Reading mutations in a minibinder for a YidB family protein

The target, a YidB family protein from Pseudomonadota: MGLFDGLAGQMIGKILEQQGGTVGRLFAVAQDLVQQNGGLAGLLKKFQEAGFDEQVTSWLGDGENLPITQEQVLATIGQGPIADLAEKFGLSSEEISSGLAQWLPEAVNHLSENGKLID

The starting binder, 71 residues long: SELEEALRTMKARQAAFLSYLRRYRRAKRKGKLSKKELKRMAARLIVKAFEFQRAIVRVLEVELRLAARRQ

Structure prediction before any mutation:
Amino acid sequence: MGLFDGLAGQMIGKILEQQGGTVGRLFAVAQDLVQQNGGLAGLLKKFQEAGFDEQVTSWLGDGENLPITQEQVLATIGQGPIADLAEKFGLSSEEISSGLAQWLPEAVNHLSENGKLID
Amino acid sequence: SELEEALRTMKARQAAFLSYLRRYRRAKRKGKLSKKELKRMAARLIVKAFEFQRAIVRVLEVELRLAARRQ
């Protein structure tokens, strides 16, 4: 499972890096963070434990996604881990927390069905 | 079959990813979108990248399972 995820992710990451800008690096950050937390479900559990149950529930549902701010992402993930990702992938902590704040609701909404994450 | 379904899904996810990548690339080249709008497109592109990745992994897992049955 982890080996196939890594190989497929590297292939897609290289395609994205060819586009320039930060999108490929943000994909790599999201992959690393998801893997560190035991999957998207584990990452969502962190947000629930940090007090963002309403947001997580909205992302899993069919209604409008409640937003999460980059400050709330930073508080949930932690300044240290985000700084480590920033160093590892050549981004600022602001780029990471802002990018994750935009990505996470969309990812959960698209990867869920009937209030549950798919797979 | 399970493999045929997995391949069909993977091809659909690949097409969606590549199509959105072309839209993203065109939007960046034209420079008509705000920074906020481009960040939203980038977030969606990353979602499609994850969907494509999962579909690839699904195919490989099915193939591995079928190969194990022939052993």

The site is mostly helical. The binder's first helix meets target Ile12, Ile15, Leu16, Gln19 and Val23. Its second helix runs from target Trp103 and Glu106, past Phe27 and Gln31, to Asp5 and Phe4. All structures and binding effects here are computed, and none has been tested by experiment. Every mutation is in the binder, and each mutant is compared with the template, the best design so far.

1. Problem: Are Tyr24→Gln and Val57→Tyr together a predicted gain, loss or wash? Solution: A large loss. In the template, Tyr24 rests on target Val23, and Val57 on target Phe4 and Asp5. The mutant has no reliable modelled pose. Removing one ring or crowding in another could be responsible, but the pair cannot be separated.

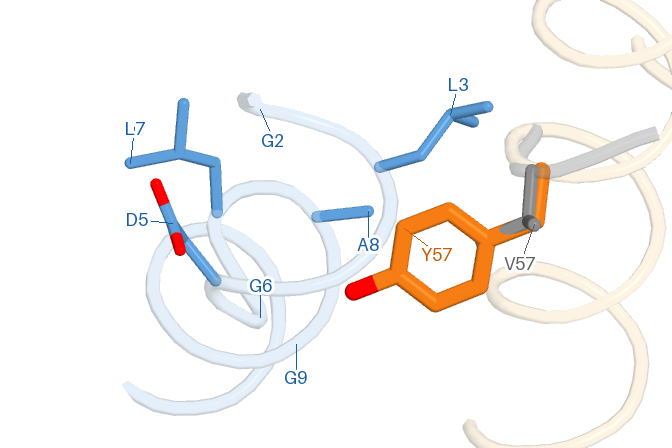
Val57→Tyr near target Asp5 and Ala8, with the old side chain gray, the new one orange and target residues blue. The close-ups each come from a single predicted structure, whose polar contacts are dashed; the text counts only contacts that most of the models share.

2. Problem: Is predicted binding preserved, improved or reduced following Lys39→Glu and Ile46→Met? Solution: Improved. Met46, in the second helix, keeps isoleucine's contacts with target Val23, Leu26, Phe27 and Trp103, and its flexible chain may fit this hydrophobic patch better. Position 39 only grazes the target, at Ser98 before and Gln102 after. Neither mutation can be credited alone, and both enter the template.

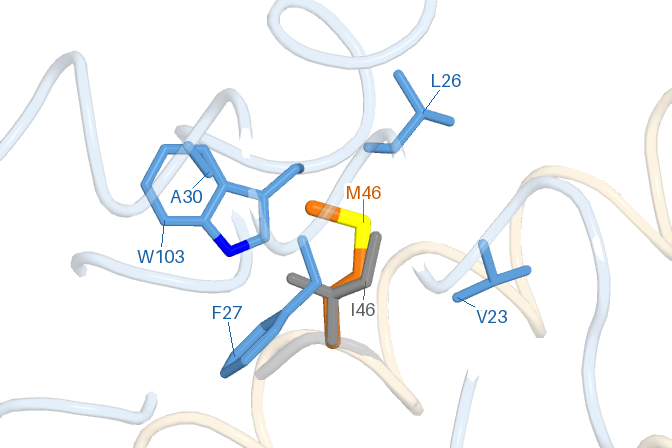
Ile46→Met among target Val23, Leu26, Phe27 and Trp103.

3. Problem: What is the modelled effect of Glu39→Gln with Val57→Ala? Solution: Very unfavourable. Position 39 remains peripheral. Ala57 still touches target Phe4 and Asp5 but offers less surface, and binder Glu61 now lies near the like-charged Asp5. Thinner packing and repulsion are plausible causes, though the lost charge at 39 may also matter.

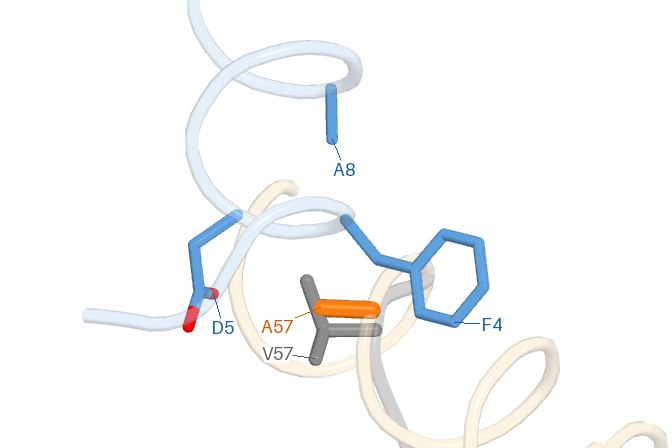
Val57→Ala beside target Phe4, Asp5 and Ala8.

4. Problem: Would Arg54→His be preferred over the template? Solution: No, the template is predicted to bind better. Arginine lies against Ile118 in a target loop, whereas histidine hydrogen-bonds to the backbone of neighbouring Asp119. With other contacts both gained and lost, this exchange does not clearly explain the decline.

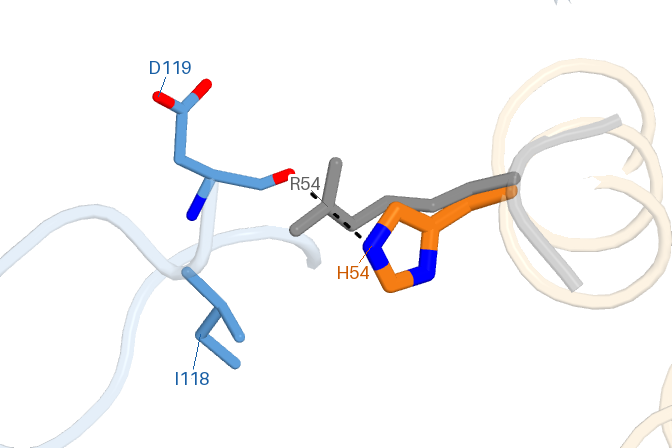
Arg54→His beside target Ile118 and Asp119.

5. Problem: What is the predicted verdict on Phe17→Tyr with Ala42→Gly? Solution: Much weaker binding. Phe17, in the first helix, sits against target Ile12, Ile15 and Leu16, which Tyr17 only brushes. Position 42 skims target Val23 either way. A hydroxyl may suit the greasy patch poorly, and glycine may loosen the helix, but this mutant cannot apportion the blame.

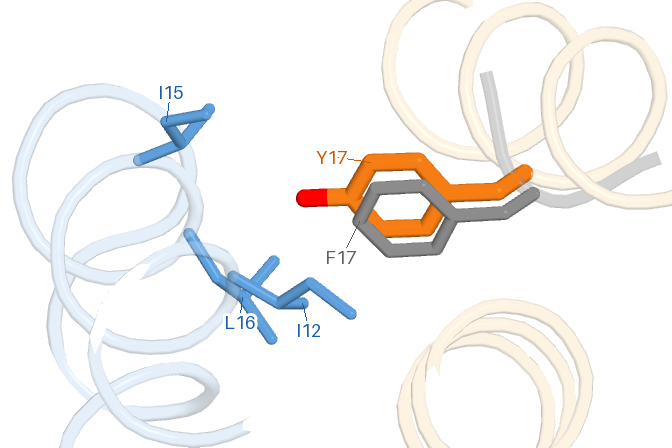
Phe17→Tyr near target Ile12, Ile15 and Leu16.

6. Problem: In which direction, if any, does Phe17→Tyr alone move predicted binding? Solution: Sharply downward. The model no longer places the binder with confidence, so this mutation suffices without Gly42. Target Ile12, Ile15 and Leu16 have no side-chain partner for a hydroxyl, which probably explains the preference for phenylalanine.

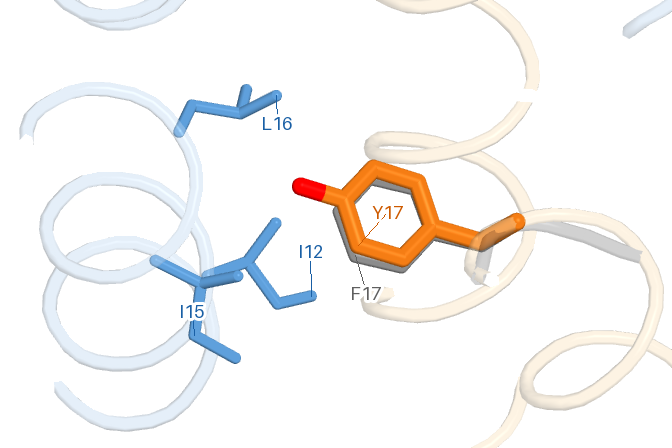
Phe17→Tyr, with the mutant laid onto the template's pose, near target Ile12, Ile15 and Leu16.

7. Problem: Is Leu64→Asp a computed gain, loss or wash? Solution: A loss. Leu64, late in the second helix, covers target Phe4, which the short, charged aspartate hardly reaches. Binder Tyr24 also loses contact with target Val23. Even this end of the interface appears to benefit from hydrophobic cover.

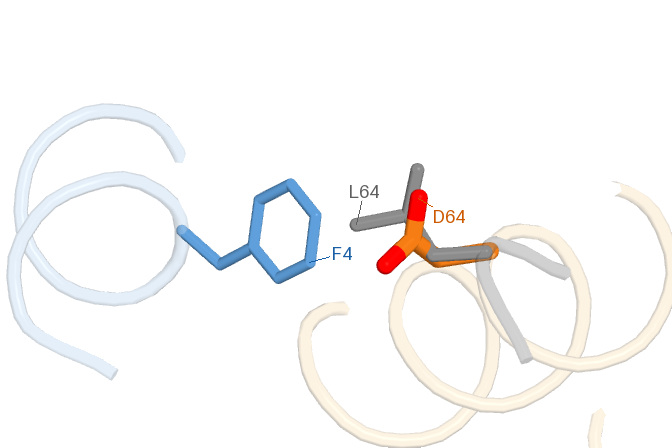
Leu64→Asp beside target Phe4.

8. Problem: Does Arg44→Gly preserve, improve or reduce predicted binding? Solution: It reduces it. Arg44 forms a salt bridge with target Glu106, while glycine makes no lasting contact and tends to destabilise helices. New hydrogen bonds from binder Lys28 and Arg54 to the target's backbone apparently fail to compensate.

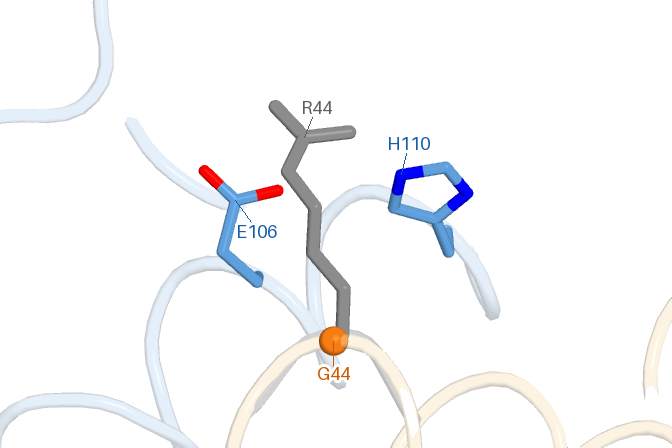
Arg44→Gly near target Glu106 and His110.

9. Problem: How does Gln53→Lys affect modelled binding? Solution: Favourably. Gln53 lies along target Ala8, Gly9 and Ile12 and hydrogen-bonds to target Gln31 and the backbone of Asp5. Lysine keeps the packing and the Gln31 bond, and engages Asp5 through a salt bridge. Binder Phe52 also gains contact with target Met11. Adding a charge pair without giving up packing is the likely advantage. Lys53 joins the template.

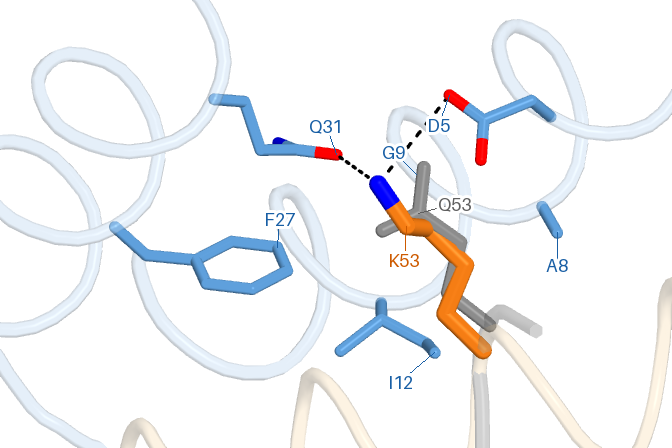
Gln53→Lys among target Asp5, Ala8, Gly9, Ile12 and Gln31.

10. Problem: Would Arg54→Lys be preferred over the template? Solution: No, their predicted binding is about equal. Packing against target Ile118 gives way to a hydrogen bond with its backbone. Either long, positive side chain seems acceptable beside this loop, and Arg54 stays.

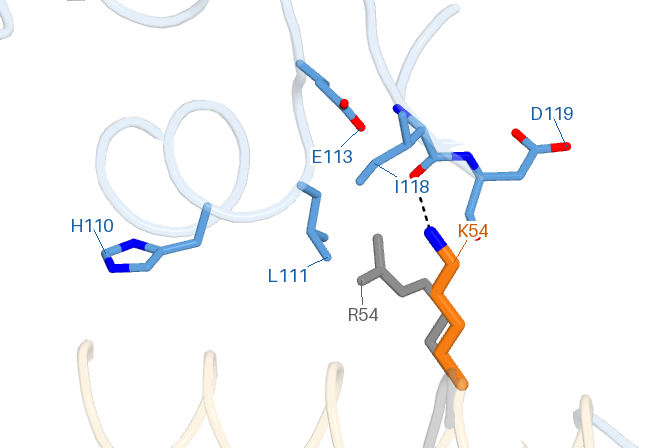
Arg54→Lys near target Leu111, Ile118 and Asp119.

11. Problem: What is the computed verdict on Ala49→Tyr? Solution: Far weaker binding. Ala49 sits against target Phe27 in the middle of the interface, and the mutant yields no dependable pose. There is probably too little room for a ring where a methyl group fits.

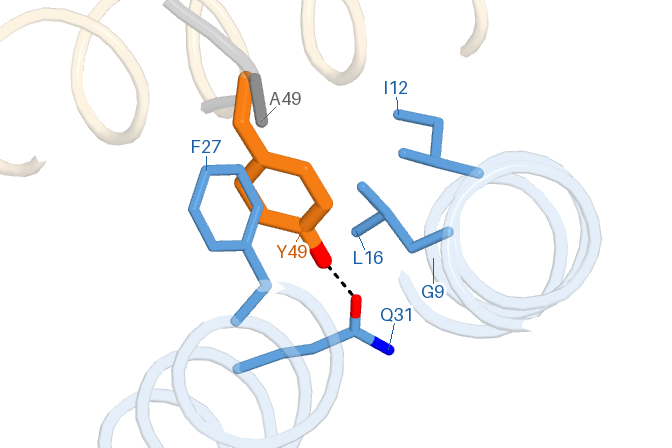
Ala49→Tyr near target Ile12, Leu16 and Phe27.

12. Problem: Which way, if either, do Met46→Tyr and Arg54→Ile shift predicted binding? Solution: Steeply downward. The template sets Met46 against target Leu26, Phe27 and Trp103, and Arg54 against target Ile118, but the mutant's placement is uncertain. A rigid ring may overfill a space that accepts isoleucine and methionine, although Ile54 could contribute too.

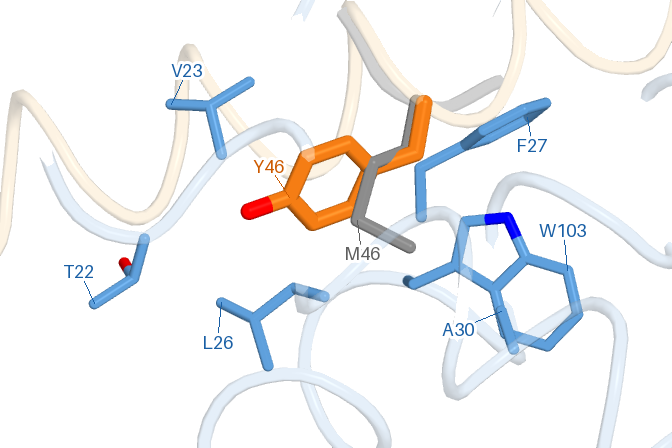
Met46→Tyr near target Leu26, Phe27 and Trp103.

13. Problem: Is Ala42→Ile a predicted gain, loss or wash? Solution: A gain. Alanine scarcely reaches target Val23, while isoleucine packs against it, presumably filling spare room with hydrophobic surface. Binder Arg25 loses its hydrogen bonds to target Gln19, and binder Lys28 takes over at that residue's backbone. Ile42 is carried forward.

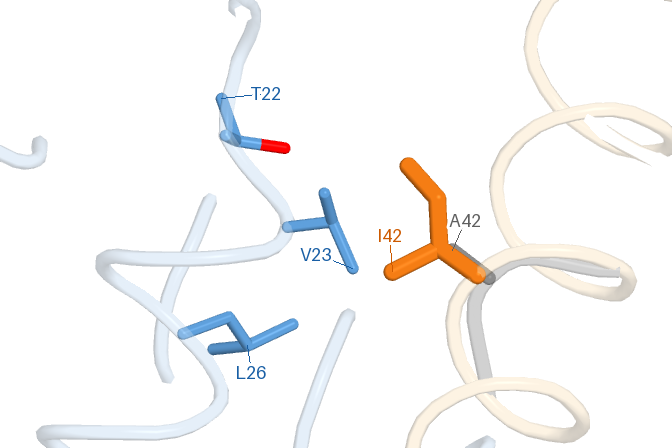
Ala42→Ile beside target Thr22, Val23 and Leu26.

14. Problem: Is modelled binding preserved, improved or reduced following Ala49→Gly and Val57→Arg? Solution: Greatly reduced. Gly49 keeps only a glancing contact with target Phe27. Arg57 forms salt bridges with target Asp5 and Asp119 but abandons Phe4, and binder Lys53 slips off target Ile12. The new charge pairs seem not to repay the lost packing, though neither mutation is isolated.

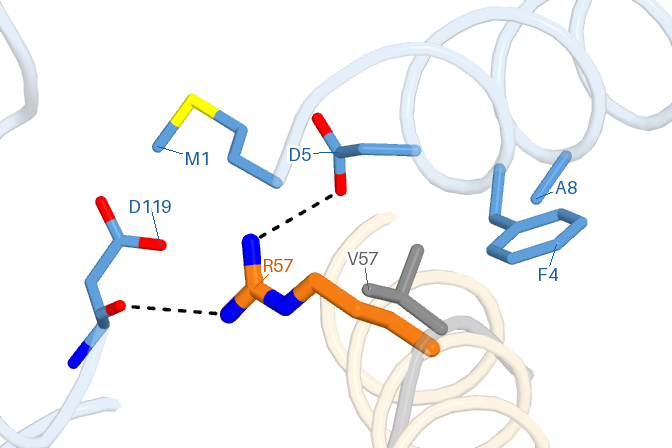
Val57→Arg near target Phe4, Asp5 and Asp119.

15. Problem: What effect is Phe50→Tyr predicted to have? Solution: A strongly unfavourable one. Phe50 nestles among target Phe27, Ala30, Gln31 and Trp103, whereas Tyr50 leaves them for target Leu111. The pocket likely cannot accommodate the hydroxyl, and a new salt bridge from binder Arg54 to target Asp119 does not rescue the mutant.

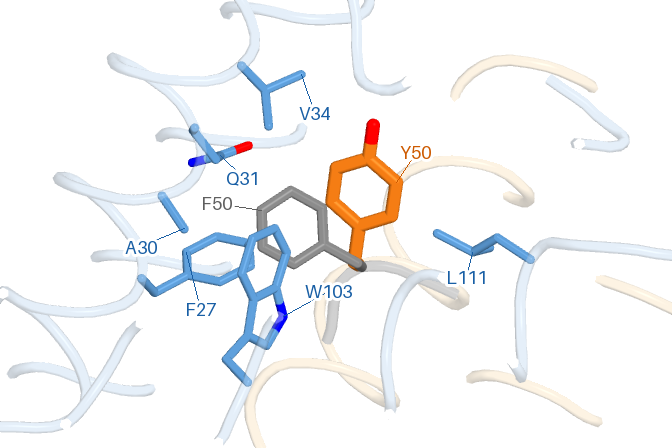
Phe50→Tyr near target Phe27, Ala30, Gln31, Trp103 and Leu111.

16. Problem: Would Arg54→His be preferred over the template that now carries Lys53 and Ile42? Solution: No, neither is predicted to bind better. Histidine keeps arginine's contact with target Ile118 and also rests on Leu111 and Asp119. The same mutation was a loss in mutant 4, so its effect seems to depend on the surrounding design. Arg54 remains.

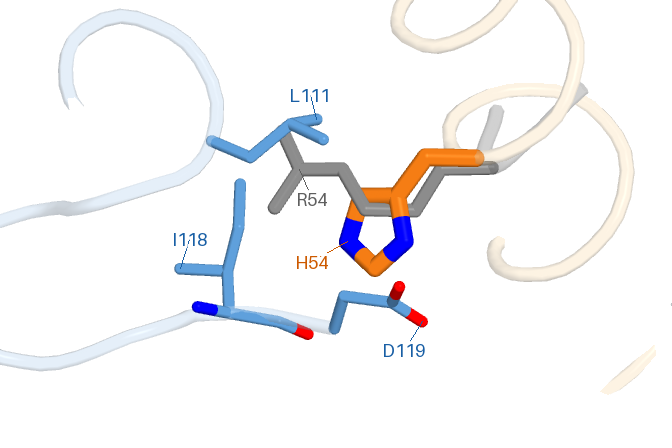
Arg54→His beside target Leu111, Ile118 and Asp119.

17. Problem: What is the modelled verdict on Leu60→Met? Solution: No real change. Both side chains lie against target Phe4, and their similar size and hydrophobicity probably make them interchangeable here. The template keeps Leu60.

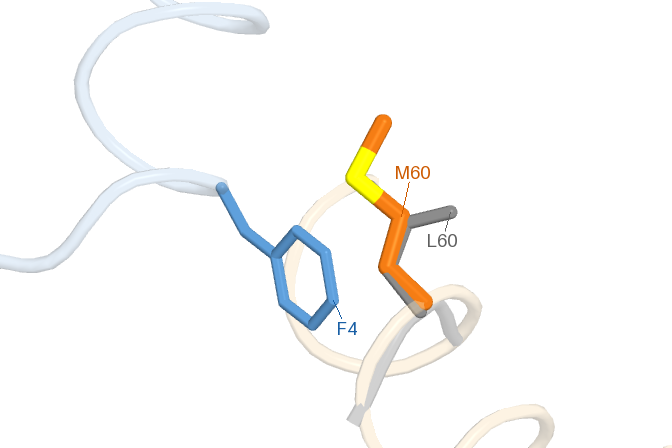
Leu60→Met beside target Phe4.

The best design overall is mutant 13, which carries Lys39→Glu, Ile46→Met, Gln53→Lys and Ala42→Ile. It is predicted to bind far better than the starting binder, through a confidently modelled interface in which Glu39 hydrogen-bonds to target Ser98.

Its sequence: SELEEALRTMKARQAAFLSYLRRYRRAKRKGKLSKKELERMIARLMVKAFEFKRAIVRVLEVELRLAARRQ

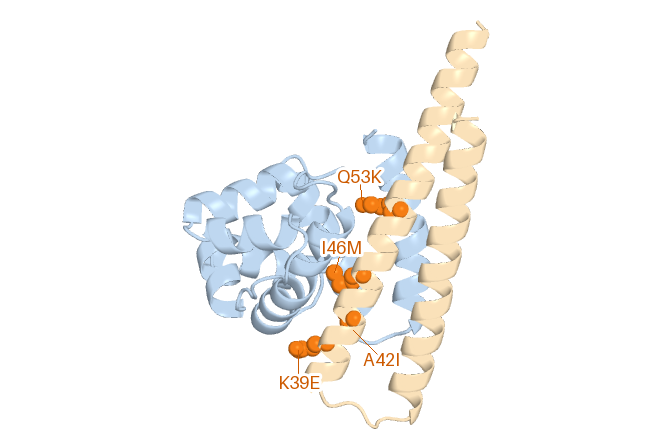
The final complex, with the target pale blue, the binder pale orange and the side chains that differ from the start as orange spheres.

The predictions favour a closely fitted hydrophobic core. They call for phenylalanine at binder position 17, against target Ile12, Ile15 and Leu16, and at 50, against target Phe27 and Trp103. Position 49 suits a small alanine, while 42 benefits from the larger isoleucine on target Val23. Methionine at 46 fits well, though it improved the design only in company with Glu39. Target Phe4 is best covered by binder Val57, Leu64, and leucine or methionine at 60, with the caveat that 57 was never changed alone.

Around that core, the predictions favour positive side chains that reach the target's acids: binder Lys53 for Asp5 and Arg44 for Glu106. Position 54 is more forgiving, accepting lysine and, in one setting, histidine. The changes to avoid are tyrosine at 17, 49 or 50, aspartate at 64, glycine at 44, and probably any new salt bridge that costs hydrophobic packing.